Designing a minibinder against a bacterial carboxymuconolactone decarboxylase

The target was a bacterial carboxymuconolactone decarboxylase, or possibly one domain of it. Its site was largely helical, combining aromatic and aliphatic side chains with several arginines, and was bordered by loops near both ends of the chain. The binding effects, structures and contacts described here all came from computation rather than measurement.

Target sequence: MSAREQPSSVSDAPSVKLPPHAVDVAREHPGLWQAFQKLGEEVSNAGPLDARTRRLVHLAYAIAAGSEGATHSHARRALADGISPAELDHVALLAITTAGWGQAMKGLSWVRDVTQAKPAPR

Starting binder, 87 residues: MEMLIELLDGDEELAEAIFRYAADKYGLDSEEAELVVEAAAYAQYASEGQLSDEEKEEYKKLKKKSKKYKKYVKEIVKFIETYYDLV

Predicted starting complex, target first:
């Protein structure tokens, strides 16, 4: 791995990384954390989209937000619900015309971090 | 902590924060808290079918060791998912 950093427009748009202070808030204010979880349930139930569709939409939002961790998390949850790697790839490809090539290729790479298993150990 | 750090994309600071959260919330010593957070990390890979045969064997051992903390493990899985819903 090279340690050299080069200024470029691509390297200046890295993955959004949530600070761990959110964990402190969950500890110090568990009511806020619980209220957010309940809000998520209400949002999920607010309309007619089925669980499969909601998984794909949430993955798309994570890719557009530029969050590697959120993209990995939503991709894992989607696979657990039986959504195919090809469908997850397609979500990332759809970002090309809505979030731009750079973001879409980051999203595709992050999806494939999850869908492409590590080589089997010998 | 190795599996949790991997799940969190190498973010050791976040992994440590989640470890301390679990220790504080459940009144666990360091060894017990590590069992809980590592079991939670493995559980996310196991539900995704991404574990190697060797990792599946490690998970079976860890699941037995963490059996009395099963509820805590499930809560930490949900906690991690909620964290990534904050985007």
């Amino acid at each position: 791995m090279s340690a050299r950093e080069q200024p470029s427009s691509v390297s200046d748009a890295p993955s959004v990384k949530l600070p761990p202070h959110a964990v402190d808030v969950a500890r110090e204010h568990p009511g806020l954390w619980q209220a957010f979880q309940k809000l998520g349930e209400e949002v999920s139930n607010a309309g007619p989209l089925d669980a499969r569709t909601r998984r794909l939409v949430h993955l798309a939002y994570a890719i557009a937000a530029g969050s590697e961790g959120a993209t990995h998390s939503h991709a894992r949850r989607a696979l657990a619900d039986g959504i195919s790697p090809a469908e997850l790839d397609h979500v990332a490809l759809l970002a090309i015309t809505t979030a731009g090539w750079g973001q879409a290729m980051k999203g595709l790479s992050w999806v494939r971090d999850v869908t492409q298993a590590k080589p089997a150990p010998r | 902590m190795e599996m949790l750090i991997e799940l969190l994309d190498g973010d050791e600071e976040l992994a440590e924060a989640i470890f301390r959260y679990a220790a504080d919330k459940y009144g666990l010593d360091s060894e017990e808290a590590e069992l809980v957070v590592e079991a939670a990390a493995y559980a996310q890979y196991a539900s995704e079918g991404q574990l190697s045969d060797e990792e599946k064997e490690e998970y079976k051992k860890l699941k037995k060791k963490s059996k009395k903390y099963k509820k805590y493990v499930k809560e930490i899985v949900k906690f991690i998912e909620t964290y990534y819903d904050l985007v």

At the start, the binder's helix 5 lay against target L18, W33, F36 and R77, among others. Helix 2 ran past target P20, V23 and R27, while helices 1 and 3 met target R76. Each trial altered the baseline, meaning the best design up to that point, and replacements were carried forward only when the variant improved on it.

1. D11Y put tyrosine in a binder loop where aspartate had formed a salt bridge with target K17. The predicted verdict was a large loss. The variant could not be placed reliably on the target, leaving its contacts unknown. Removing the negative charge beside the lysine may have been responsible, as may forcing a bulky ring into the loop.

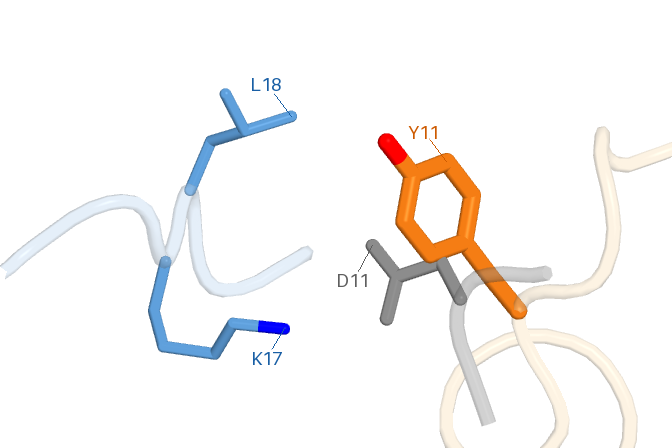
D11Y beside target K17 and L18, with the old side chain in gray, the new one in orange and target residues in blue. These views use one predicted model apiece and draw its polar contacts as dashes; a bond that most other predictions lack is treated as absent in the text.

2. L7K replaced a helix 1 leucine that had rested against target R76. Modelled binding by this variant trailed that of the baseline. The lysine still touched R76 and added a backbone hydrogen bond, while binder D9 gained a salt bridge to the same arginine. Repulsion between the positively charged lysine and arginine probably outweighed those additions.

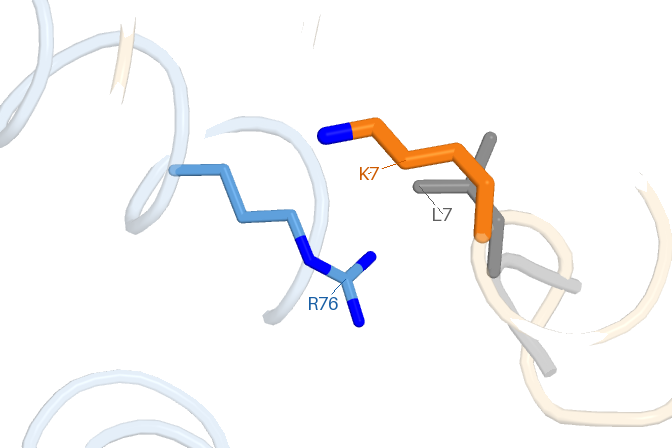
L7K beside target R76.

3. E81Y and V87I changed a helix 5 glutamate lying against target R77 and the binder's terminal valine, which touched target S67. Against the baseline, the pair was predicted to leave binding about unchanged, and it was not kept. The tyrosine maintained contact with R77, while the isoleucine only grazed target V16, L18 and S67. Binder K78 gained a salt bridge to target E41, but binder E6 and E55 lost theirs to target K118, so gains and losses may have cancelled.

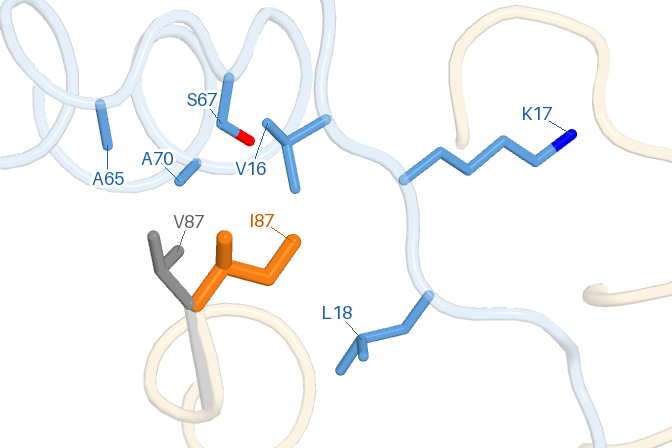
V87I among target V16, K17, L18, A65, S67 and A70.

4. D85A shortened a helix 5 aspartate that had touched target F36 and formed a salt bridge with target R77. The variant was expected to bind far more weakly than the baseline. No dependable model of the complex emerged. Alanine has no carboxylate to pair with arginine, which suggested that the salt bridge had helped to anchor the helix.

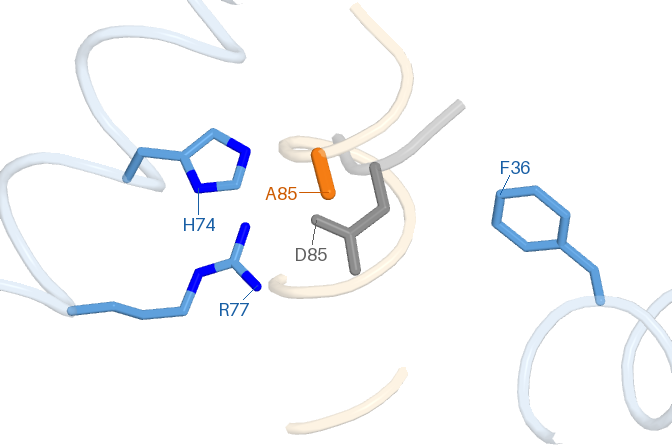
D85A laid onto the earlier design's pose, with target F36, H74 and R77.

5. E81R reversed the binder charge next to target R77, and L86I replaced a helix 5 leucine nestled against target L18, W33 and F36. Relative to the baseline, the pair greatly weakened the computed association. The binder's position was left uncertain. One arginine may have repelled the other, or isoleucine, which branches close to the backbone, may have fitted poorly; the trial could not separate these effects.

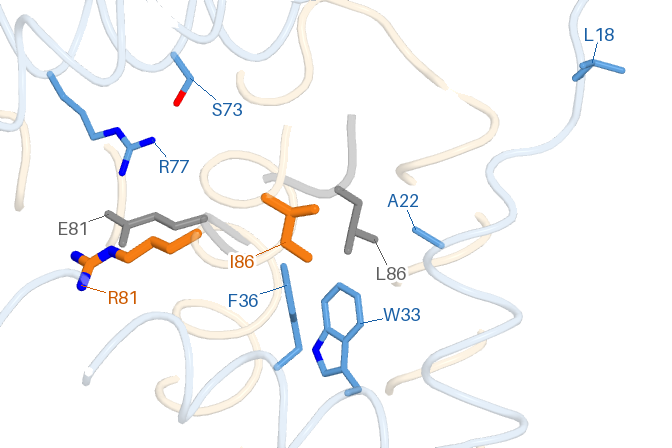
L86I and E81R with target L18, A22, W33, F36, S73 and R77.

6. L86K put a charged side chain in place of the same leucine, beside target L18, W33 and F36. Given this replacement, the binder was predicted to bind far worse. The lysine merely brushed F36, and neighbouring binder V87 lost contact with target S67. This hydrophobic patch probably offered nothing to compensate for stripping water from a charged amine.

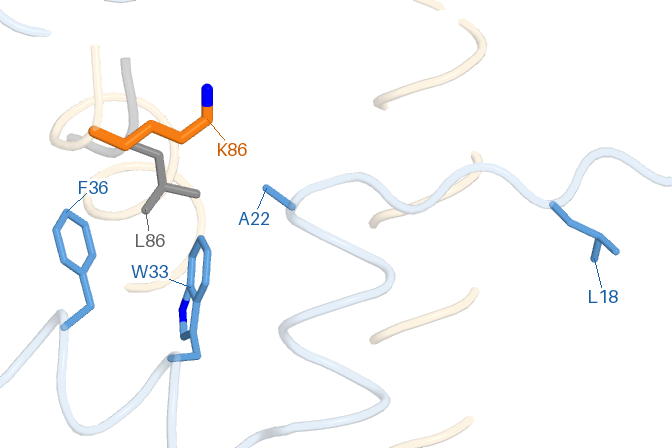
L86K with target L18, A22, W33 and F36.

7. L86M exchanged that leucine, which touched target L18, W33 and F36, for methionine. The predicted verdict was a gain, and L86M entered the baseline. Methionine met the same target residues, so the contacts alone did not explain the improvement. Its flexible, unbranched side chain may have settled more comfortably against the aromatic rings while remaining hydrophobic.

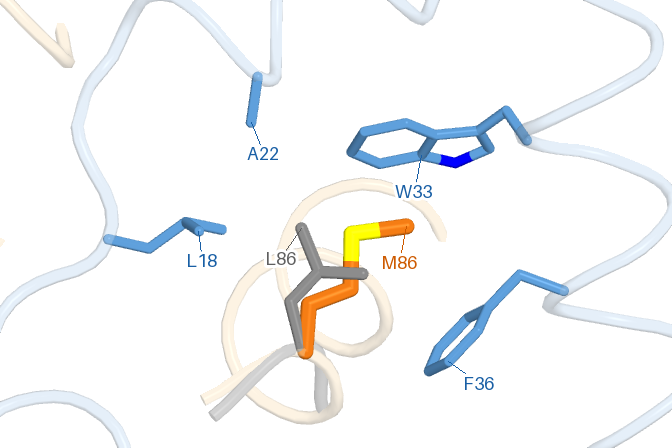
L86M with target L18, A22, W33 and F36.

8. L14F enlarged a helix 2 residue touching target P20, and E48K replaced the helix 3 glutamate that formed a salt bridge with target R76. Predicted binding fell far behind that of the baseline. No trustworthy arrangement of the two proteins was found. Lysine could have been repelled by R76, and phenylalanine could have crowded P20, but neither replacement was tested alone.

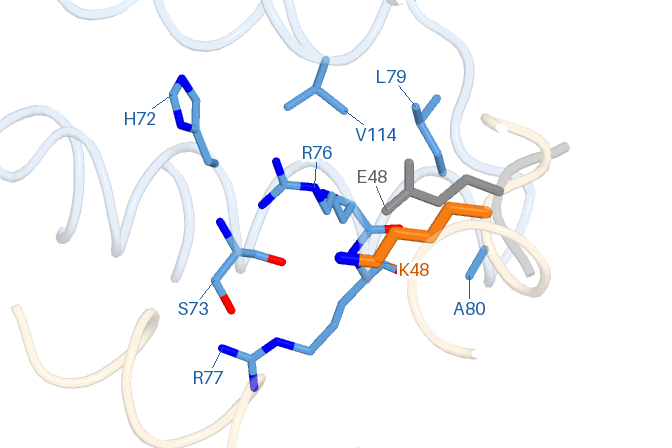
E48K laid onto the earlier design's pose, with target residues including R76, R77, L79 and V114.

9. D24Y changed a helix 2 aspartate lying against target R27, while F79Q changed a helix 5 phenylalanine that contacted target V23, A26 and W33. Against the baseline, the pair was predicted to make a much poorer binder. The modelled complex was too uncertain to interpret. A polar amide may have suited the hydrophobic surface badly, though losing the acid near R27 could also have mattered.

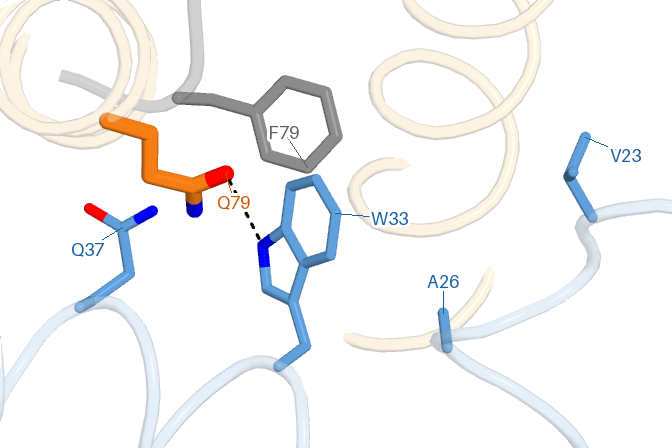
F79Q with target V23, A26, W33 and Q37.

10. Y83F removed the hydroxyl from a helix 5 tyrosine that hydrogen-bonded to the backbone of target L18 and lay against target L18, A22, V23 and W33. Compared with the baseline, the variant was expected to bind more weakly. Phenylalanine preserved the ring contacts but could not make the hydrogen bond, so that bond was the likeliest source of tyrosine's advantage.

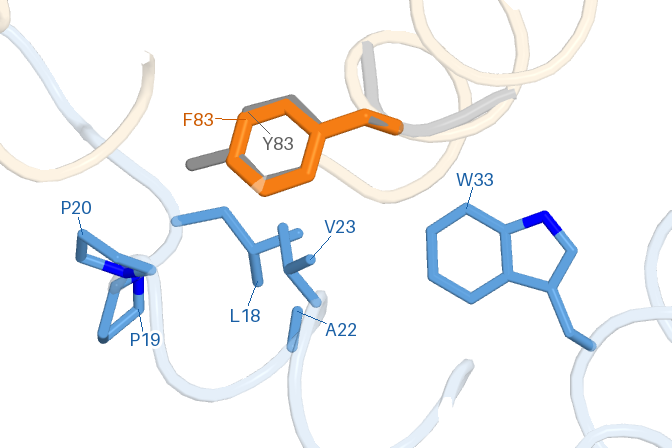
Y83F with target L18, P19, P20, A22, V23 and W33.

11. E81D shortened the binder glutamate touching target R77, and D85N neutralized the aspartate that paired with R77 and touched target F36. Together they sharply weakened the predicted association relative to the baseline. The binder had no well-defined placement. Asparagine is close to aspartate in size, so the result fitted a need for charge at binder position 85, although E81D might have contributed.

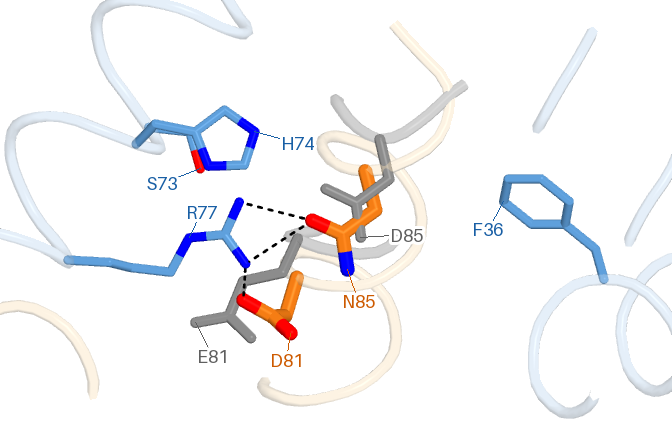
D85N and E81D with target F36, S73, H74 and R77.

12. D9H replaced a binder loop aspartate that hydrogen-bonded to target H72 and sat against the similarly charged target E68. With histidine there, the binder was predicted to bind worse than the baseline. The new residue kept the hydrogen bond and leaned on H72, while both the contact and the charge conflict with E68 disappeared. These changes did not readily explain the loss; perhaps aspartate better supported the shape of the loop.

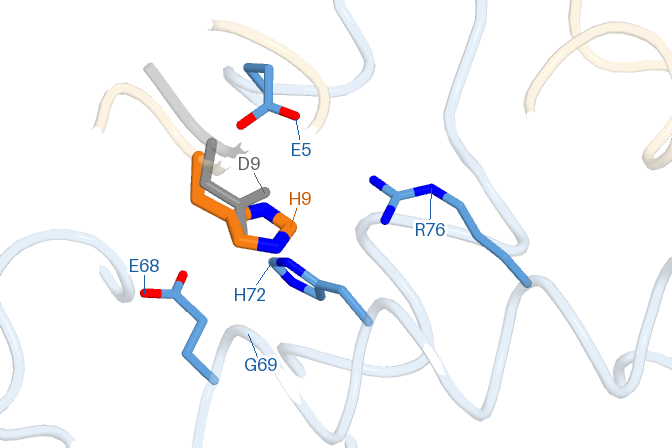
D9H with target E5, E68, G69, H72 and R76.

13. M86W introduced tryptophan where the binder's methionine had met target L18, W33 and F36. The computed verdict against the baseline was a loss. Tryptophan retained W33 and F36 but touched target A22 instead of L18. Being hydrophobic was apparently not enough, and the large, rigid ring probably matched the patch less well than methionine.

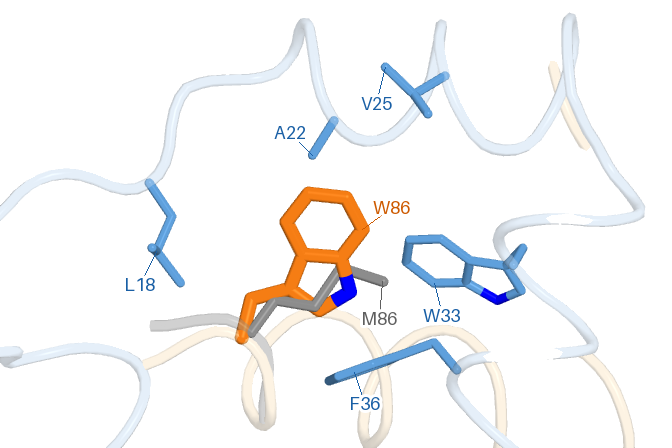
M86W with target L18, A22, V25, W33 and F36.

14. D85Q placed a longer, neutral amide at the binder position that touched target F36 and paired with target R77. Modelled binding lagged far behind that of the baseline. No reliable contacts could be assigned. Glutamine can form hydrogen bonds, so the result suggested that polarity alone could not stand in for aspartate's charge and short reach.

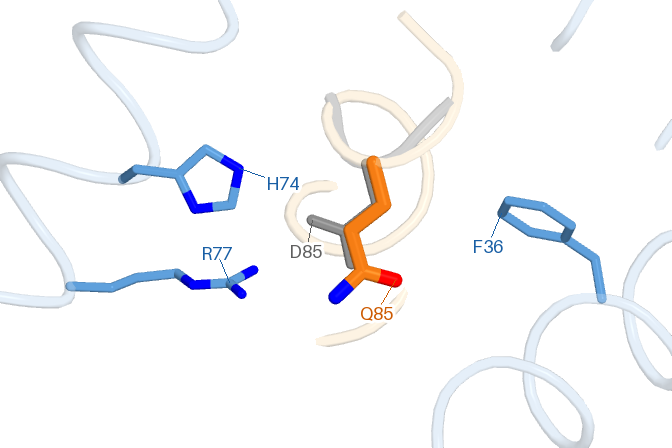
D85Q with target F36, H74 and R77.

15. E48S put a small, neutral serine in helix 3, where glutamate had lain against target R76 in a salt bridge. Against the baseline, it was predicted to make a far better binder, and it was carried forward with L86M. Serine touched both R76 and target L79, while binder Q50 gained contact and a hydrogen bond with R76. The smaller side chain may have let this region sit closer to the target, more than repaying the lost salt bridge.

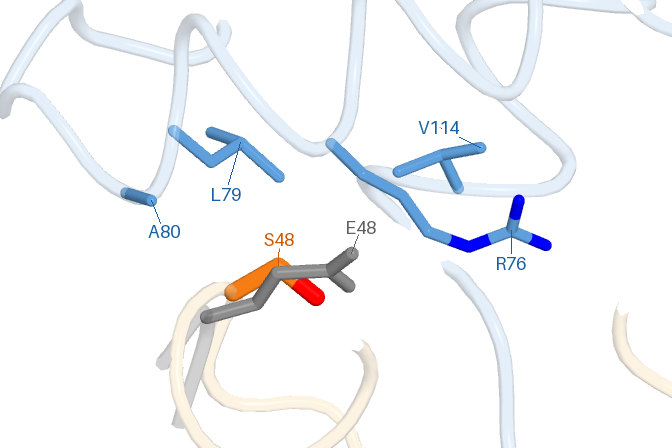
E48S with target R76, L79, A80 and V114.

16. T82I replaced a helix 5 threonine that rested on target W33, F36 and Q37 and hydrogen-bonded to Q37. The variant was expected to bind much more weakly than the baseline. Isoleucine kept those neighbours but lost the hydrogen bond. Farther away, binder L7 parted from target R76, binder S48 parted from target L79, and binder Q50 lost its hydrogen bond to R76. The missing hydroxyl or the added bulk may have disturbed how the binder sat.

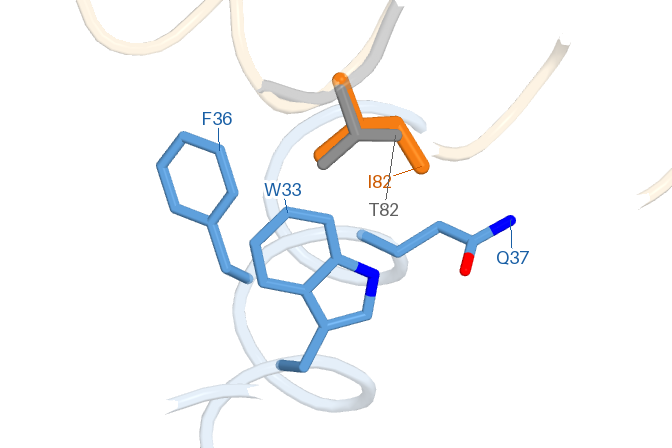
T82I with target W33, F36 and Q37.

17. D85E lengthened the binder acid that touched target F36 and paired with target R77. Relative to the baseline, it greatly weakened the modelled association. The salt bridge survived, but the F36 contact did not. Binder L7 and L14 also left target R76 and P20, respectively, and binder Q50 lost its hydrogen bond to R76. Charge alone therefore seemed insufficient, with aspartate's length probably needed to satisfy R77 and F36 together.

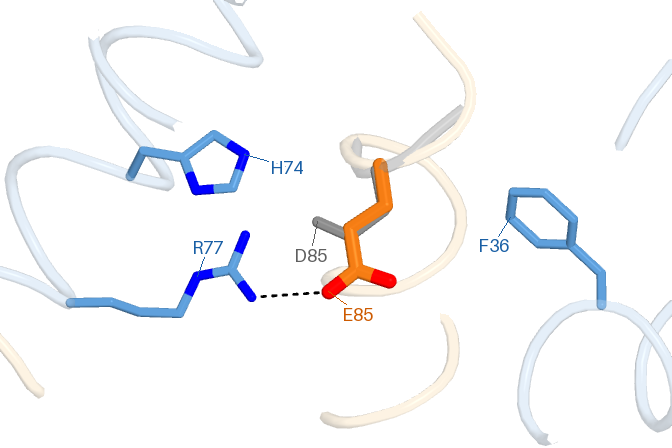
D85E with target F36, H74 and R77.

18. A22L enlarged a helix 2 alanine with no consistent target contact, and E81D shortened the binder glutamate beside target R77. Given both, the binder was predicted to bind far worse than the baseline. The leucine found no lasting partner on the target, the aspartate formed a salt bridge with R77, and the binder shifted. Binder D9 and R20 gained salt bridges to target R76 and D24, respectively, but binder L7 left R76 and binder D11 lost its salt bridge to target K17. Either replacement could have caused the shift, which apparently cost more than the new pairings returned.

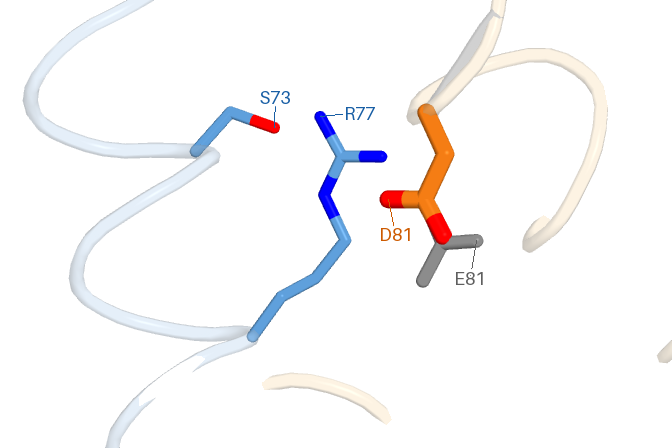
E81D with target S73 and R77.

19. E55Q neutralized a helix 4 glutamate that only skimmed target P119, and F79L replaced the binder phenylalanine lying against target V23, A26 and W33. The predicted verdict was a gain, and both entered the baseline. Glutamine hydrogen-bonded to the backbone of P119, while leucine retained only W33. Binder M3 gained contact with target P119 and P121, and binder E6 with P119, although binder Q50 and Y83 no longer pressed against target R76 and W33, respectively. Closer engagement of the target's C-terminal loop may have explained the gain, but neither replacement could be credited alone.

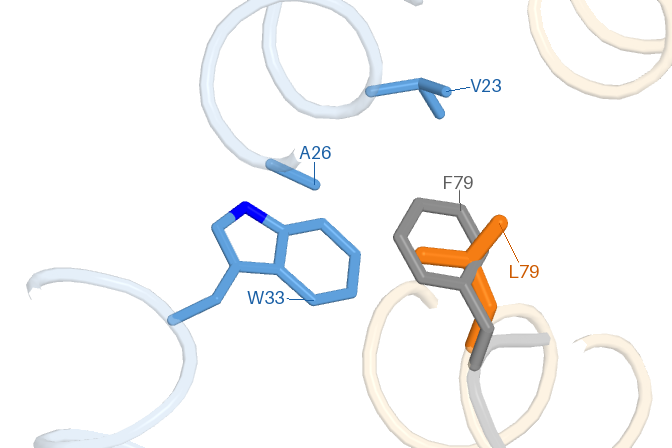
F79L with target V23, A26 and W33.

The best design overall carried E48S, E55Q, F79L and L86M. It was predicted to bind far better than the starting design, and its interface was modelled with confidence.

Final binder: MEMLIELLDGDEELAEAIFRYAADKYGLDSEEAELVVEAAAYAQYASSGQLSDEQKEEYKKLKKKSKKYKKYVKEIVKLIETYYDMV

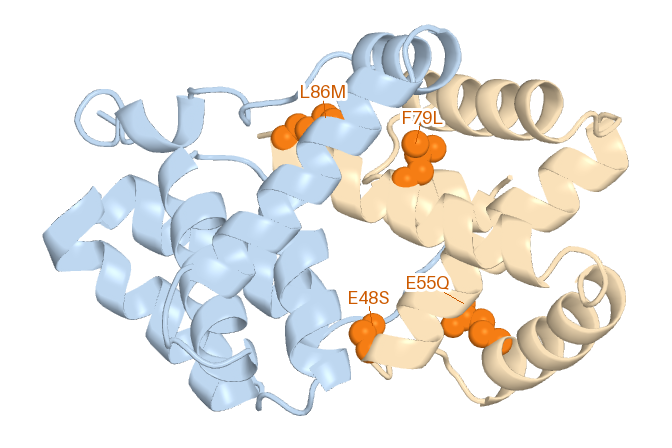
The whole final complex, with the target in pale blue, the binder in pale orange and the side chains that differed from the start as orange spheres.

The predictions favored an interface built around binder helix 5. Position 85 called for aspartate, which met both target R77 and F36; neutral residues and the longer glutamate fared badly. Threonine at 82 and tyrosine at 83 combined close packing with hydrogen bonds to target Q37 and the backbone of target L18, respectively. At 86, flexible, hydrophobic methionine suited target L18, W33 and F36 best, whereas a charge or a bulky ring was disfavored. Binder position 79 remained hydrophobic, though it was never varied alone.

Elsewhere on the binder, the predictions favored a small serine at 48 and leucine at 7 beside target R76, and the loop aspartates at 9 and 11 near target H72 and K17. Glutamine at 55, reaching the target's C-terminal loop, was favored in combination with leucine at 79. The predictions argued against adding positive charge near target R76 and R77, removing the hydrogen-bonding hydroxyls of helix 5, or assuming that every salt bridge was worth keeping.